# Refining a nanobody against a LarC family protein

The target was a LarC family nickel insertion protein from Pseudonocardia, possibly just one domain of it. Its binding site was a mostly helical surface bordered by acidic loops.

Target sequence: MLLAALVDAGADLDVVAEHVGRLGVEPMTLRRTLVERHAIGAVKIDVLAPADAEHRTWKGVRALLDAADLPGPVAALAHDAFARLAAAEGRVHRIDPQDVHFHEVGALDALADVVGVASALHLLELDELHASPVALGSGTSRGSHGLIPVPAPATLEILRAAQAPCYAGPSPREMCTPTGAALLAAAVTTWGQLPRMVPRAIGVGAGSRDLAEVPNVVRLVVGDRA

Starting nanobody: QWQLVESGGGLVQAGGSLRLSCTASGFLFRLRPTGWYRQTAGNEREWVAFILRTGSPVYADSVEGRFTISRDNAKNTVYLQMNSLKPEDTAVYYCAAAAGKASDADGSLYWGQGTPVTVSS

Predicted complex (target, then binder):
Amino acid sequence: MLLAALVDAGADLDVVAEHVGRLGVEPMTLRRTLVERHAIGAVKIDVLAPADAEHRTWKGVRALLDAADLPGPVAALAHDAFARLAAAEGRVHRIDPQDVHFHEVGALDALADVVGVASALHLLELDELHASPVALGSGTSRGSHGLIPVPAPATLEILRAAQAPCYAGPSPREMCTPTGAALLAAAVTTWGQLPRMVPRAIGVGAGSRDLAEVPNVVRLVVGDRA
Amino acid sequence: QWQLVESGGGLVQAGGSLRLSCTASGFLFRLRPTGWYRQTAGNEREWVAFILRTGSPVYADSVEGRFTISRDNAKNTVYLQMNSLKPEDTAVYYCAAAAGKASDADGSLYWGQGTPVTVSS
Repeated sequence: MLLAALVDAGADLDVVAEHVGRLGVEPMTLRRTLVERHAIGAVKIDVLAPADAEHRTWKGVRALLDAADLPGPVAALAHDAFARLAAAEGRVHRIDPQDVHFHEVGALDALADVVGVASALHLLELDELHASPVALGSGTSRGSHGLIPVPAPATLEILRAAQAPCYAGPSPREMCTPTGAALLAAAVTTWGQLPRMVPRAIGVGAGSRDLAEVPNVVRLVVGDRA
Repeated sequence: QWQLVESGGGLVQAGGSLRLSCTASGFLFRLRPTGWYRQTAGNEREWVAFILRTGSPVYADSVEGRFTISRDNAKNTVYLQMNSLKPEDTAVYYCAAAAGKASDADGSLYWGQGTPVTVSS
């Protein structure tokens, strides 16, 4: 959702994809498509990659980031987001954050999402990022090890550590992933209402799920303070 | 005009310490990711440490635990405290701040002039 909203707001996806490619992992493609969510037009970004049997630790991911020659602001934000994710997973599972394995299916997806969002934020040349309280969803979802609560335990721990405001609506499904929470915690400078501003661009990013209850989108407004 | 002025470089023995400073004029560090790069002879610049807009510090693996980045918003100054220096830390150290589009290799950074650091064995 975040990457798609940033791309729709004007971040150049070709440059984002080039930065993601510097990681030197299995080849990945970022596919942009136009979709609708409850009659709201949105961009969707899919990470297309081969099946990855390798489970990367935070230590391993850190080495990839250090070697990738990313722009400093991109590398720094990606580092911080993964460190927050690793710290939260380590606390939830009571293991050293350096030894945390990022989940099997999302290793390549998480790399692309975090580096992609960090790249897109940098490309938009922002001074501030404001976010509304995080909509979490509720209920349970199916994980790789059976049913897990919504929000995921790591999502709550990330938001707790960042003191980020959140709420349990409006869907009985997961609306904020651990990766999404980590990116927001690393990047958001101010939580609250839309600031007094003059909009220049608007982006709408769709999630992978089309929820029956609400449009599963993130709306981004880029502009200048008024 | 934007300007970055670095200071604090020099010659130091292995195991020693130095503190680098970078003061900005024309813009505020608190509004931009800022940090330090270094360049050894014959190599490209590599990032060393950054401080995010949120104030979170981030370090390259090679310096974590030895270097500390901080920002003084009142003085519009970023510091790099370098401890337990090794001969491998010998480089020209550059202050940098995020500035325009990152469509090129260096990500549209504003750069200081560089301050040389030599760590003798």

All structures and binding effects here were computed rather than measured. Numbering is sequential along each chain, not by an antibody scheme.

At the start, the binder's CDR2 covered the target helix spanning Gly72 to Arg84, while CDR1 and CDR3 reached the target's His122 to Asp127. Each variant was built on the best design so far, called the template.

## 1. Threonine in place of Ser103

Judged against the template, the Thr103 variant's predicted hold on the target was neither firmer nor looser. This CDR3 serine had no stable partner, and threonine only grazed the target's Asp12 and Val15, probably too lightly to matter. Serine stayed.

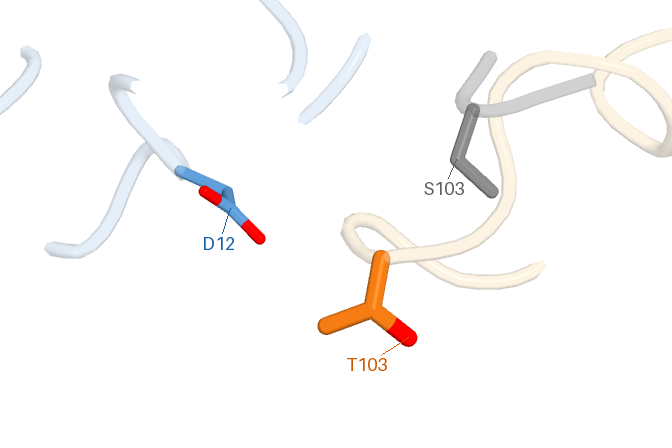
Threonine (orange) in place of Ser103 (gray) near the target's Asp12 (blue), with the old binder overlaid on the new pose. The close-ups each come from a single predicted structure, whose polar contacts are dashed; the description keeps to bonds found in a majority of the models.

## 2. Glycine in place of Phe50, tyrosine in place of Val58

Once these CDR2 changes were made, binding was expected to decrease sharply. Phe50 had lain against the target's Gly72, Pro73 and Ala76, and Val58 against its Ala76 and His79. The variant could not be placed reliably and was dropped. Glycine may have left a hole, or tyrosine may have crowded the helix.

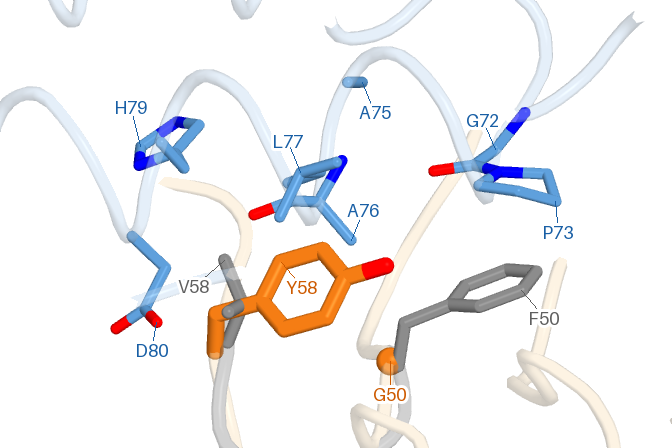
Glycine in place of Phe50 and tyrosine in place of Val58, overlaid on the earlier pose beside the target's Gly72, Pro73, Ala76 and His79.

## 3. Arginine in place of Leu52

This CDR2 change badly hurt predicted binding and was discarded. Leucine had nestled against the target's Ala76, Leu77 and Asp80, whereas arginine gave no dependable complex. Despite the nearby aspartate, a long, charged side chain probably fitted this partly nonpolar spot poorly.

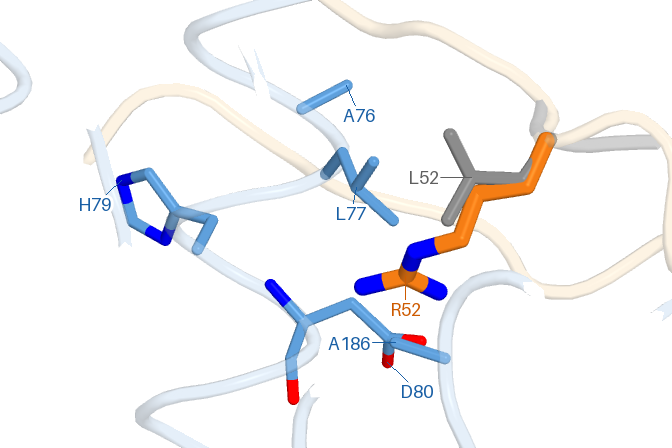
Arginine in place of Leu52, overlaid on the earlier pose near the target's Ala76, Leu77 and Asp80.

## 4. Serine in place of Thr34

Carrying Ser34, the nanobody was predicted to bind about as well as the template. Neither residue made lasting target contact from this CDR1 position, so the lost methyl group apparently mattered little. Threonine was retained.

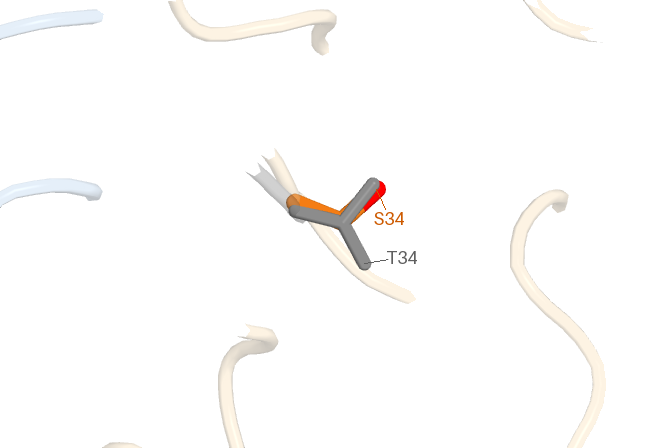
Serine in place of Thr34, with no target residue close enough to draw.

## 5. Tyrosine in place of Thr54, asparagine in place of Lys101

With this pair in place, modelled binding fell steeply. Thr54 in CDR2 had brushed the target's Ala186 and Val188, and Lys101 in CDR3 had made a backbone hydrogen bond to its Glu125. The variant's placement was uncertain, and it was set aside. Tyrosine may have been too bulky, or losing a positive charge near an acidic loop may have hurt.

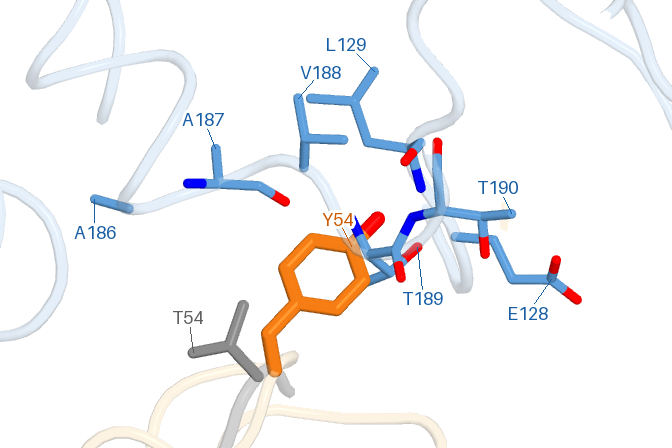
Tyrosine in place of Thr54, overlaid on the earlier pose near the target's Ala186, Ala187 and Val188.

## 6. Glycine in place of Pro33

After this CDR1 change, the binder was predicted to hold on far more loosely, so proline stayed. It had rested against the target's Pro73, and no convincing arrangement emerged with glycine. Removing the ring likely cost both nonpolar contact and loop rigidity.

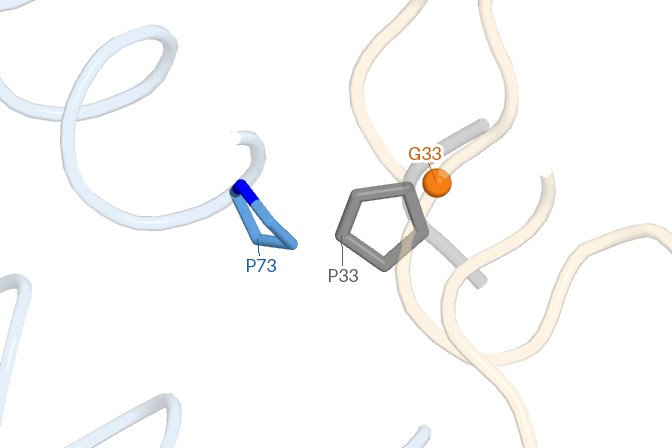
Glycine in place of Pro33, beside the target's Pro73.

## 7. Tyrosine in place of Leu52, phenylalanine in place of Ser103

This variant's computed hold was far looser than the template's, and it was not kept. Leu52 had fitted against the target's Ala76, Leu77 and Asp80, while Ser103 had no regular partner. That made the tyrosine the likelier cause, though without a trustworthy complex this was only an inference.

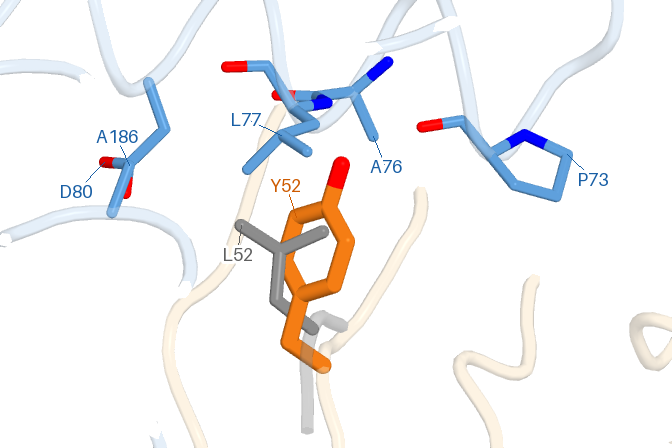
Tyrosine in place of Leu52, overlaid on the earlier pose near the target's Ala76, Leu77 and Asp80.

## 8. Serine in place of Ala102, glycine in place of Ser108

Once both CDR3 changes were included, binding was expected to increase greatly. Ala102 had skimmed the target's Val15 and Leu123, whereas Ser102 made a backbone hydrogen bond to its Glu125. Ser108 had lacked a steady contact, and Gly108 lightly touched the target's His122.

Elsewhere, the binder's Trp47 now met the target's Gly72, and the binder's Ala105 settled against the target's Glu18, with a backbone hydrogen bond to neighbouring His19. Glycine's flexibility may have let the loop reseat, but neither change was tested alone. This variant became the template.

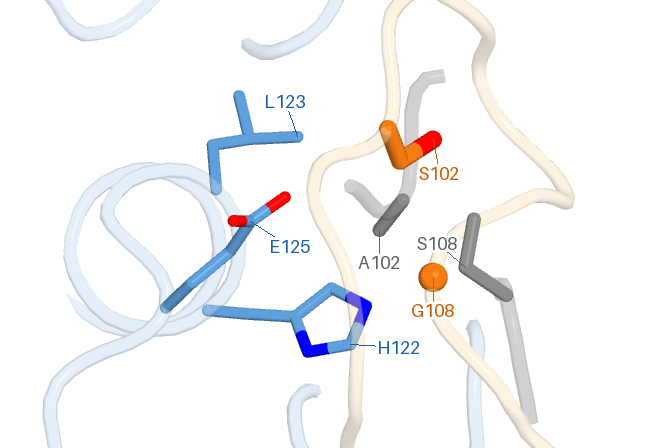
Serine in place of Ala102 and glycine in place of Ser108, with the target's His122, Leu123 and Glu125.

## 9. Leucine in place of Arg32

Leucine at this CDR1 position severely hurt computed binding and was rejected. Arginine had formed a salt bridge with the target's Asp127, which leucine cannot replace. That loss plausibly explained why the variant had no well-defined binding position.

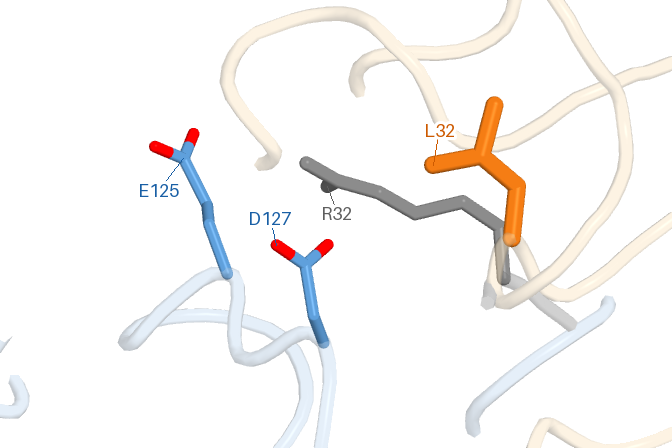
Leucine in place of Arg32, near the target's Glu125 and Asp127.

## 10. Tyrosine in place of Leu52

Carrying Tyr52 as its only new change, the nanobody was predicted to be a much weaker binder and could not be positioned with confidence. Tyrosine therefore did harm without the phenylalanine of variant 7. Like arginine, it was probably too large for leucine's place against the target's Ala76, Leu77 and Asp80. Leucine stayed.

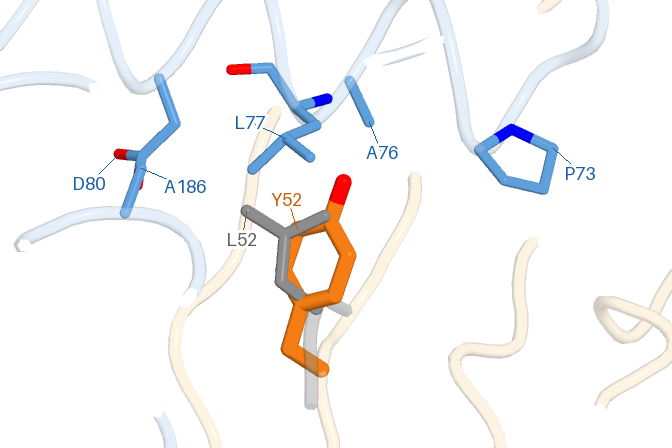
Tyrosine in place of Leu52, overlaid on the earlier pose beside the target's Pro73, Ala76, Leu77 and Asp80.

## 11. Isoleucine in place of Leu31, aspartate in place of Phe50, glutamate in place of Asp106

With these three in place, predicted binding fell heavily, leaving no reliable complex, and the template stood. Leu31 in CDR1 had leaned on the target's Asp127, and Asp106 in CDR3 had formed a salt bridge with its Arg22. Those changes were conservative, so the main suspect, though unproven, was aspartate's charge where Phe50 had covered the target's Gly72, Pro73 and Ala76.

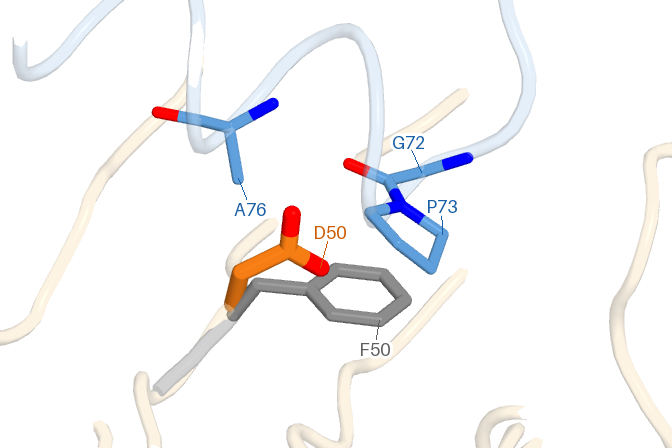
Aspartate in place of Phe50, overlaid on the earlier pose at the target's Gly72, Pro73 and Ala76.

## 12. Alanine in place of Phe50, histidine in place of Ser56

After these CDR2 changes, the binder was expected to grip much more loosely, and neither was kept. Its position became unclear. Alanine removed the ring covering the target's Gly72, Pro73 and Ala76, while histidine replaced a hydrogen-bond partner of the target's Arg84. Either loss could have been responsible.

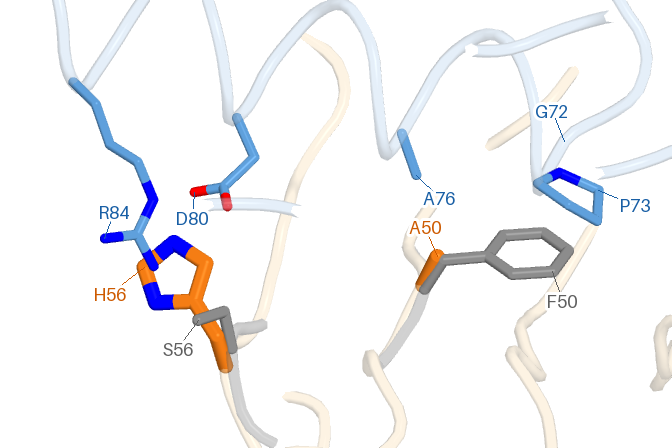
Alanine in place of Phe50 and histidine in place of Ser56, overlaid on the earlier pose near the target's Pro73, Ala76 and Arg84.

## 13. Threonine in place of Leu28, glutamate in place of both Pro57 and Leu109

Compared with the template, this variant's predicted hold was firmer. Binder positions 28 (CDR1) and 57 (CDR2) had no consistent target contact before or after, and Glu109 in CDR3 lay against the target's Pro73 as leucine had. The binder's Leu31 lost contact with the target's Asp127, and the binder's Ala105 with the target's Glu18 and His19. The contacts did not explain the gain, but all three changes entered the template.

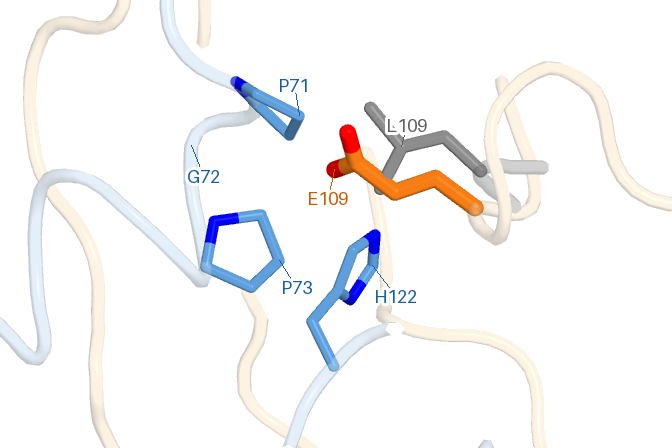
Glutamate in place of Leu109, with the target's Pro71, Gly72, Pro73 and His122.

## 14. Lysine in place of Ser103

Once Lys103 was introduced, binding was expected to increase, and the change was kept. Serine had no steady partner, and lysine only just reached the target's Val15. Further along CDR3, however, Ala105 regained its contacts with the target's Glu18 and His19, and Asp106 formed a salt bridge with the target's Arg22. Since threonine had been neutral here on an earlier template, lysine's length or charge may have helped position the loop.

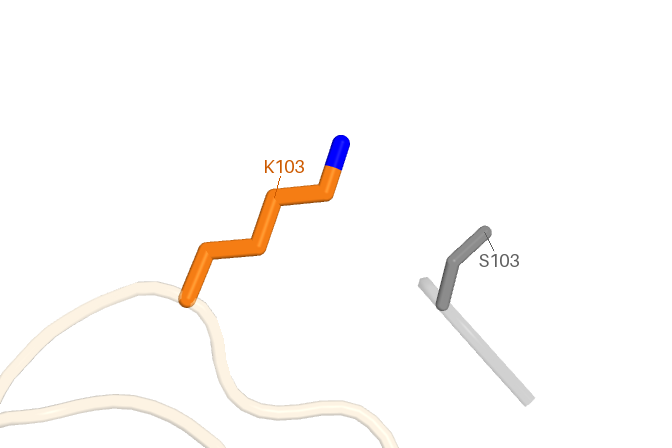
Lysine in place of Ser103, with the old binder overlaid on the new pose and no target residue close enough to draw.

## The resulting design

Variant 14 was the best overall, predicted to bind far better than the start through a confidently modelled interface. It carried Thr28, Glu57, Ser102, Lys103, Gly108 and Glu109.

Final nanobody: QWQLVESGGGLVQAGGSLRLSCTASGFTFRLRPTGWYRQTAGNEREWVAFILRTGSEVYADSVEGRFTISRDNAKNTVYLQMNSLKPEDTAVYYCAAAAGKSKDADGGEYWGQGTPVTVSS

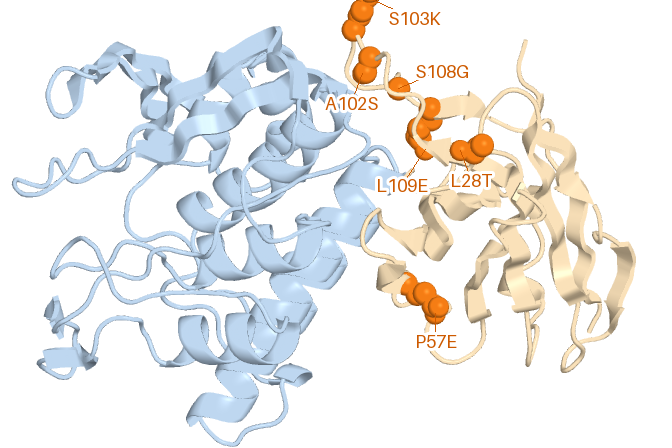
The final complex, with the target pale blue, the binder pale orange and side chains that differ from the start as orange spheres.

## What this target wants from a binder

The predictions favored close nonpolar packing on the target's Gly72 to Leu77. On the binder, that meant rigid Pro33, medium-sized aliphatic Leu52 and probably aromatic Phe50, which was never changed alone, flanked by Trp47 and Val58.

Around this core, they favored polar partners for the target's arginines: the binder's Ser56 for Arg84, its Asp61 and Glu64 for Arg62, and its Asp106 for Arg22. Arginine was also preferred over leucine at binder position 32, although its salt bridge was absent from the final model.

Every predicted gain included a CDR3 change, with Ser102 and Gly108 favored as a pair and Lys103 individually. The changes to avoid were larger residues at binder position 52, glycine at 33 and, less certainly, small or charged residues at 50.